# A Minibinder for a *Citrobacter* Ead/Ea22-like Protein

A lone phenylalanine supplied the only aromatic side chain at this site on an Ead/Ea22-like family protein from *Citrobacter*. It lay on a largely nonpolar helical surface, which formed the site together with the target's N-terminal loop. The binder had 67 residues.

Target sequence: MTATNKPMTGAQLDELMAVAMRMQSDSEKMGERPVSLFAYAVQIAVLEIREVRSKYEELQSQNADMAVQLTNAESKCRELAAGHWPRLQEQDINALMRFNETCEDGEGYDIGAEAMARLVEIGLAGKGPHGIRNITPFGQWVINAREGEVDLEPLKTEEDNIAESALRMAQLRTGAAQ

Starting binder: SDEFVNVALQLLLRFARRNRPFSPSAFLDFIREAADDADDDDEKAIIEAVLDFARDAFGPADDRLRR

Co-folded model of the target and the binder:
Amino acid sequence: MTATNKPMTGAQLDELMAVAMRMQSDSEKMGERPVSLFAYAVQIAVLEIREVRSKYEELQSQNADMAVQLTNAESKCRELAAGHWPRLQEQDINALMRFNETCEDGEGYDIGAEAMARLVEIGLAGKGPHGIRNITPFGQWVINAREGEVDLEPLKTEEDNIAESALRMAQLRTGAAQ
Amino acid sequence: SDEFVNVALQLLLRFARRNRPFSPSAFLDFIREAADDADDDDEKAIIEAVLDFARDAFGPADDRLRR
């Protein structure tokens, strides 16, 4: 036999199941209990192989879906950074945190229509299933940053970039003197 | 191990295609022949492990009640 470690095909598993069922039937008629137990074990092994393969395919599909969601979230973040992205104000963050609390309770929102429209305008909230508003991936990032649950670097402003450039130039001058 | 199970099931399938009804002693002889014919030492070791397993499952009963 050319023993390969290649997995049995679906067709081979089908044939093996048929073999095992026939073995079980024949051995039961003849009272050969060790053969009957072996045939049953083979049937269980084939079913378990199929179940594991099915779960693997399901997990691969879920992984692909999550990768798409991540890519979409990253694209939205880049879009917001590239446009006229307004600097978040404390009142925007407070409204978002309140909305987050009411979403968790499974009810609508109590921050008022003007505040909700503001959250949608700046990209912290968006349209979810059935027209219900939800927190966007950007909104969740802001919540996580406020709560300190993740170590996220905040988006830089033009002022931040200018300050960083000036500091870098000063460090280069210091390093050259040393 | 996955390799052990895969080899065991493939040996059974190959045997069952040409041998009916199932005979434990004939199956043990088939596995032994496959081990002797193996070209690779790793393959041979796996087939011999399958043979040892099958001997524990069938051998004593088959030796007493051969038909």

All structures and binding changes came from computation, and none from laboratory measurement. Each step was compared with the template, the best design up to that point. Residues belong to the binder unless identified as the target's.

## V7A

V7, in helix 1, had no lasting contact with the target. Shortening it to alanine left the ranking about the same. A7 grazed target T4, L11 settled against the same residue, and L12 reached target M23, but these additions brought no predicted benefit. The template stayed.

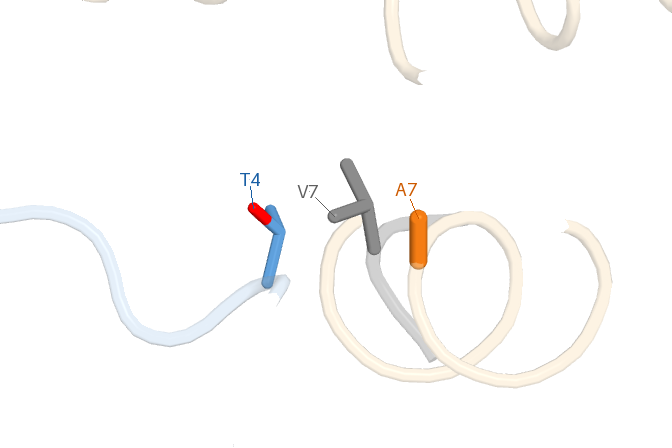
V7A beside target T4, with the old side chain gray, the new one orange and target residues blue. Dashes in these pictures mark polar contacts in a single prediction; the text follows the consensus of the predictions, so the two can differ.

## L11F

L11, in helix 1, only brushed target M1. Phenylalanine was strongly disfavored by the calculation and was dropped. No reliable binding arrangement emerged. The ring may have been too bulky, although so faint an original contact did not explain the loss.

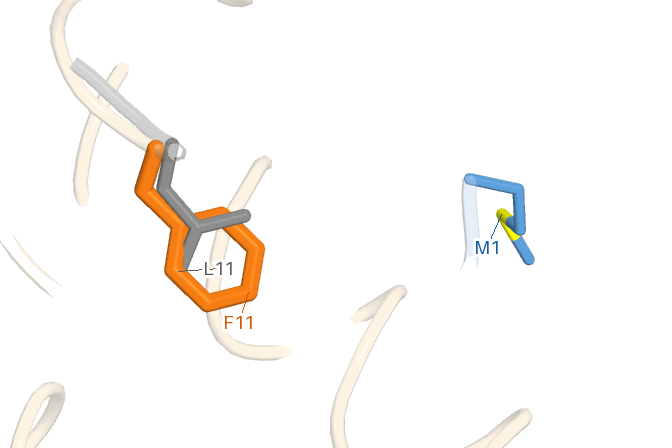
L11F with target M1.

## E3I/F58V/R67Q

E3, in helix 1, lay against target N5 and hydrogen-bonded to it. F58, in helix 3, rested on target P34 and F38, while the terminal R67 had no stable partner. The variant ranked far worse and could not be placed with confidence. Losing the hydrogen bond or the aromatic packing could have been responsible.

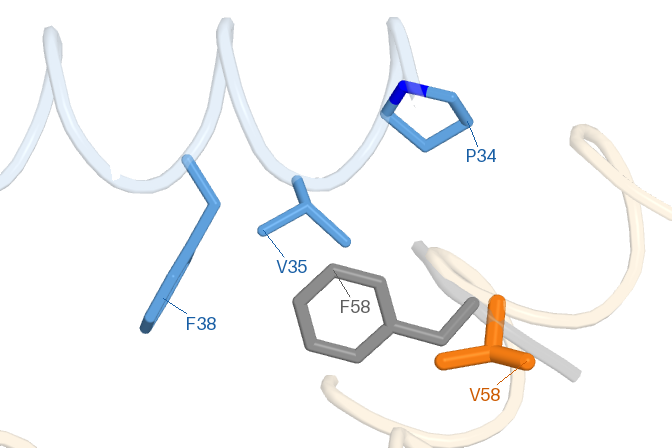
F58V near target P34, V35 and F38, with the variant laid onto the earlier design's pose.

## E3G/Q10Y/L11V

Along helix 1, E3 bonded to target N5, Q10 leaned on target M8, and L11 skimmed target M1. Together, the substitutions were predicted to diminish binding sharply, leaving the complex uncertain. Glycine and valine suit helices less well than the residues they replaced, and tyrosine adds bulk, but no single cause could be assigned.

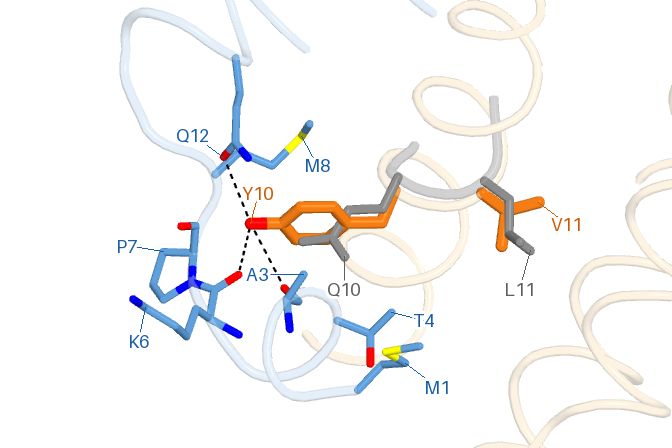
Q10Y and L11V with target M1, A3, T4, K6, P7, M8 and Q12.

## Q10D

Here the glutamine lying against target M8 was changed alone. Aspartate ranked far lower, with no dependable pose. Its negative charge was probably costly to bury beside methionine and the target's backbone carbonyls.

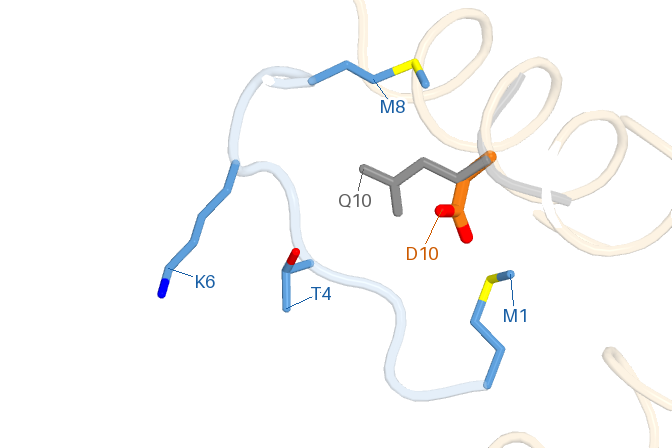
Q10D near target M1, T4, K6 and M8, with the variant laid onto the earlier design's pose.

## L13H

L13, in helix 1, nestled among target M8, Q12, E15 and L16. With histidine there, the design was predicted to bind far worse, and its position on the target became unclear. A flat, polar ring was presumably a poor replacement for leucine against methionine and leucine partners.

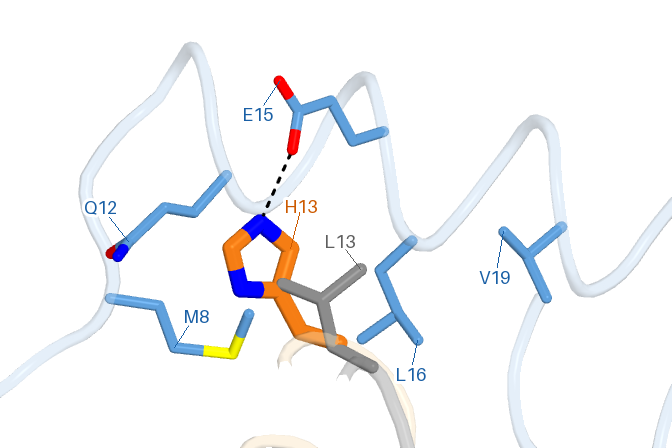
L13H among target M8, Q12, E15, L16 and V19.

## L13Q

The same leucine, seated against target M8, Q12, E15 and L16, next became glutamine. This too was heavily disfavored by the calculation and yielded no trustworthy complex. Since a flexible amide fared as poorly as a ring, the position seemed to need a nonpolar side chain. The starting design remained the template.

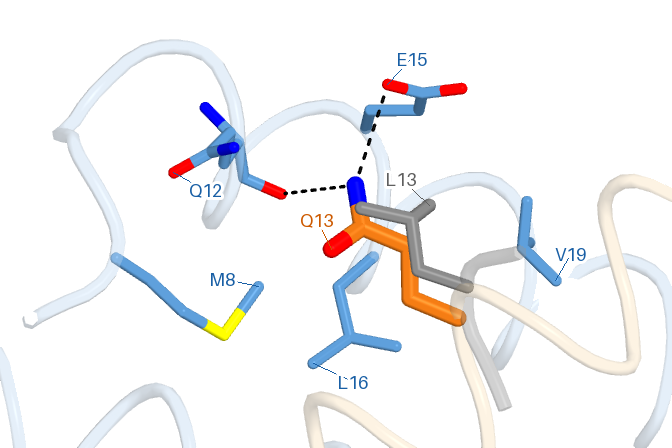
L13Q among target M8, Q12, E15, L16 and V19.

## D37E

D37, in helix 2, made no consistent contact with the target. Glutamate ranked better and entered the template. E37 just reached target M1, too marginal a contact to explain the gain. Glutamate's greater preference for helices may have steadied the binder.

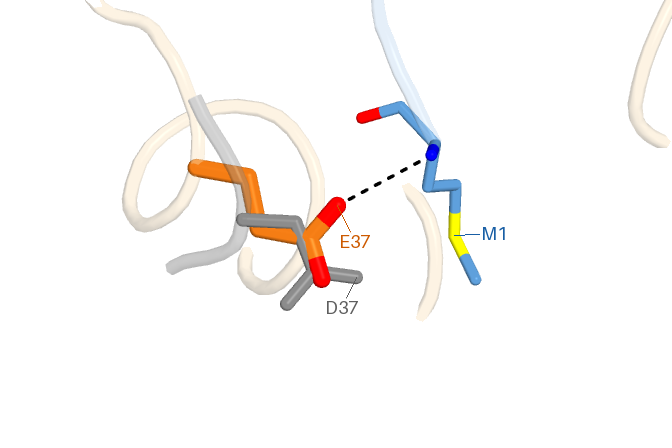
D37E with target M1.

## L13H

Histidine was tried on the new template, where L13 still met target M8, Q12, E15 and L16. Again it ranked far worse, without a credible pose. E37 evidently did not compensate for the lost leucine.

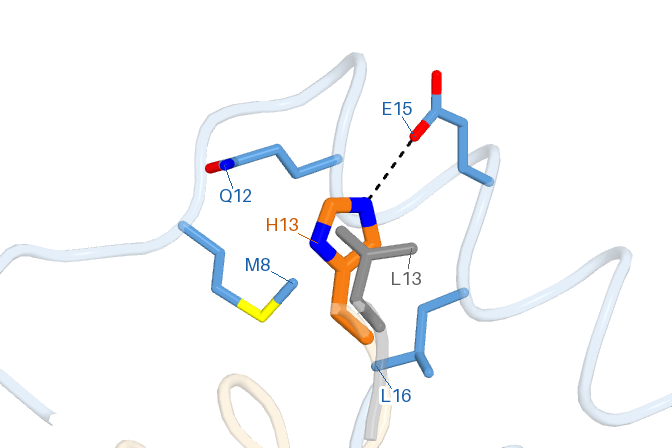
L13H with target M8, Q12, E15 and L16.

## E33D

E33, in helix 2, had no regular partner on the target. Aspartate left predicted binding essentially unchanged and was not retained. D33 was equally unengaged, so acid length apparently mattered little here.

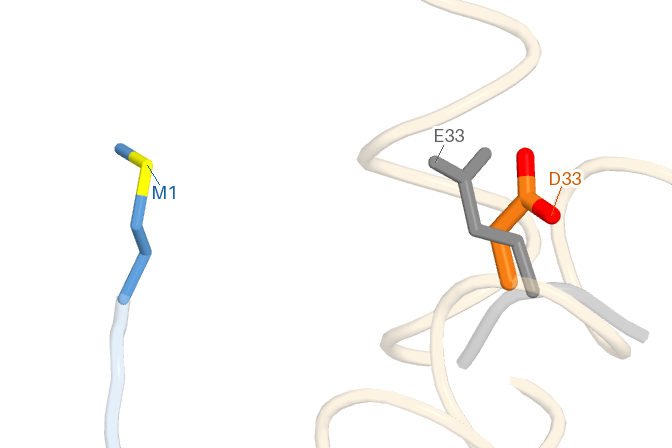
E33D with target M1.

## R17K

R17, in helix 1, lay against target E15 and formed a salt bridge with it. Lysine ranked about level, so arginine stayed. K17 preserved both the packing and the bridge, suggesting that either long, positive side chain could serve.

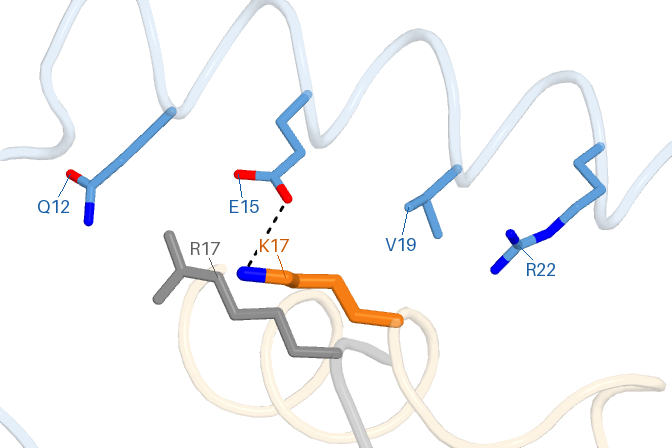
R17K with target Q12, E15, V19 and R22.

## L9W/F30E/E43I

L9, in helix 1, fitted against target M8, L16 and V42. F30, in helix 2, had no persistent target contact, and E43, in helix 3, grazed target T4. The combination was predicted to bind much worse and gave no convincing pose. Tryptophan may have overfilled the leucine's space, or glutamate at position 30 may have disturbed the fold.

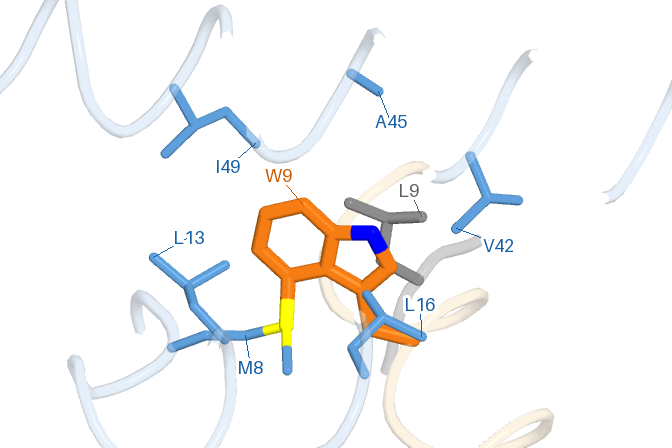
L9W with the target's M8, L13, L16, V42, A45 and I49.

## P21R

P21, in the loop after helix 1, made no lasting target contact. Arginine was predicted to boost binding and joined E37 in the template. R21 only brushed target M30, but its neighbor F22 now reached target F38, and V7 met target T4. Removing proline's backbone constraint may have let the loop settle closer.

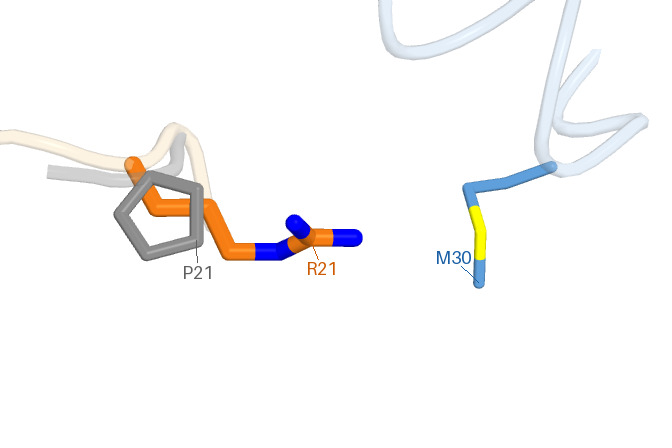
P21R with target M30.

## A8L/R14Q/A57F

In helix 1, A8 had no stable target contact and R14 lightly touched target M1 and T4. A57, in helix 3, skimmed target P34. The variant was favored by the calculation and became the template.

L8 now pressed against target F38, F57 covered target P34, L37 and F38, and Q14 hydrogen-bonded to the backbone of target T2. The larger nonpolar side chains plausibly buried more of the patch around target F38, while the amide helped hold the N-terminal loop. Their separate contributions were not tested.

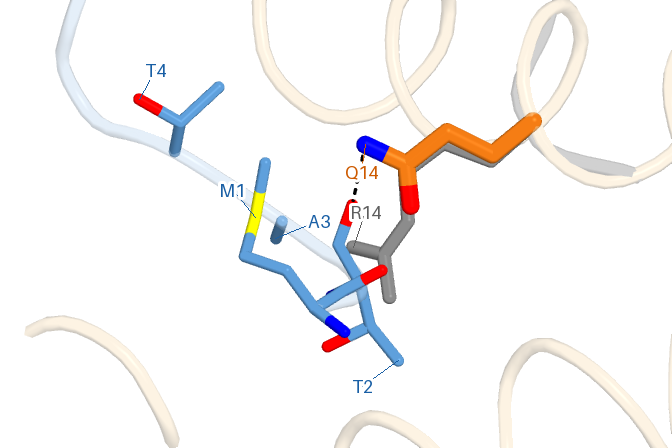
R14Q with target M1, T2, A3 and T4.

## A16W/F27I/R67Y

A16, in helix 1, sat against target V19, and F27, in helix 2, against target F38. R67 remained unengaged. This set ranked far lower and was discarded, its binding arrangement unresolved. Crowding by tryptophan or loss of the F27 ring could each have accounted for the fall.

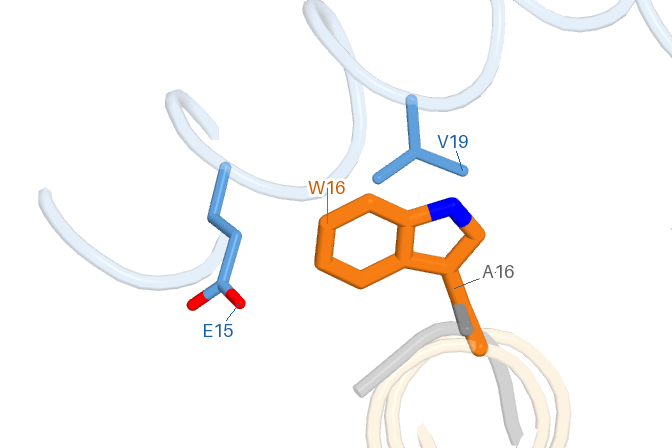
A16W with target E15 and V19.

## Q10N/D62I/L65A

Q10 now lay on target T4 and M8 and hydrogen-bonded to the backbone of target K6. D62 and L65, in helix 4, had no consistent target contacts. The calculation showed no clear preference, and the template stood.

N10 kept the glutamine's interactions, while I62 and A65 stayed unengaged. Asparagine resembles aspartate in size, so the earlier Q10D result probably reflected charge or loss of the amide donor more than length, although the templates differed.

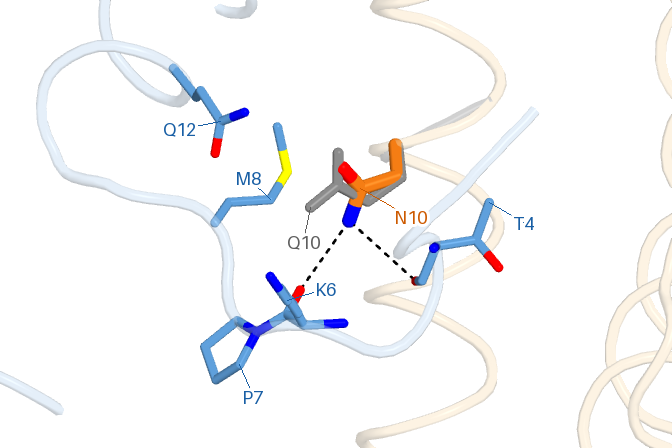
Q10N with target T4, K6, P7, M8 and Q12.

## L65A

L65, which had no steady partner on the target, was then changed alone. The ranking scarcely moved, and leucine was kept. A65 also made no lasting contact, consistent with a position outside the interface.

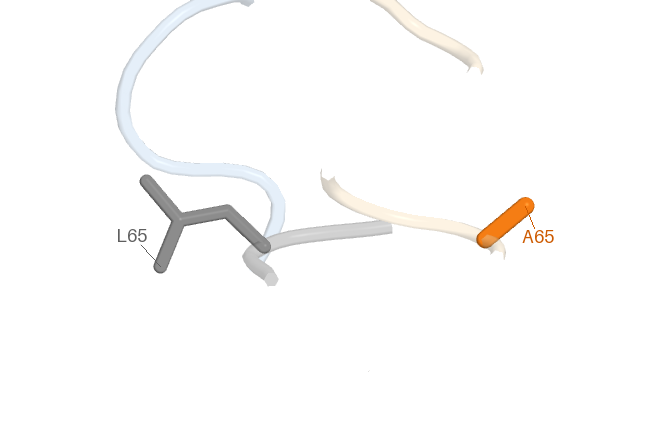
L65A, with the old binder laid onto the new pose and no target residue close enough to draw.

## What the Predictions Favored

The best design carried A8L/R14Q/P21R/D37E/A57F. It ranked far higher than the starting binder and had a confidently predicted interface.

Final binder: SDEFVNVLLQLLLQFARRNRRFSPSAFLDFIREAADEADDDDEKAIIEAVLDFARDFFGPADDRLRR

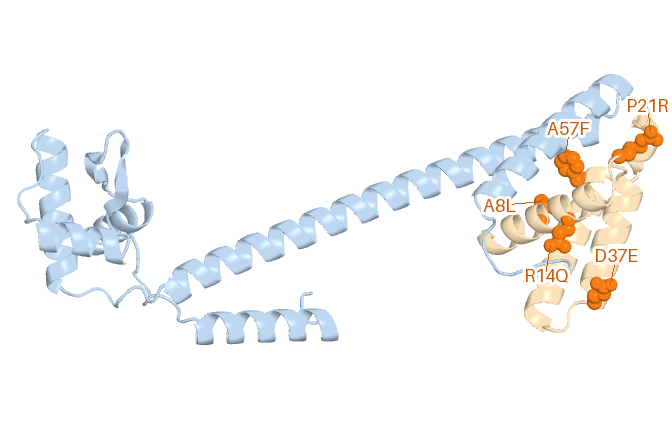
The final complex, with the target pale blue, the binder pale orange and side chains that differ from the start as orange spheres.

The predictions favored nonpolar coverage of target F38 and its neighbors, supplied by L8, L12 and the rings of F22, F27, F57 and F58. Helix 1 carried much of the remaining interface, with L9 and L13 against target M8 and L16, and the small A16 against target V19. Neutral amides at positions 6, 10 and 14 bonded to the backbone of the target's N-terminal loop, and arginine or lysine at 17 paired with target E15. Arginine was preferred to proline at 21, and glutamate to aspartate at 37, perhaps for indirect reasons.

The clearest things to avoid were polar residues at 13, aspartate at 10 and phenylalanine at 11. Tryptophan at 9 or 16, replacement of E3, and loss of the rings at 27 or 58 also warranted caution, although these were disfavored only in combination with other substitutions.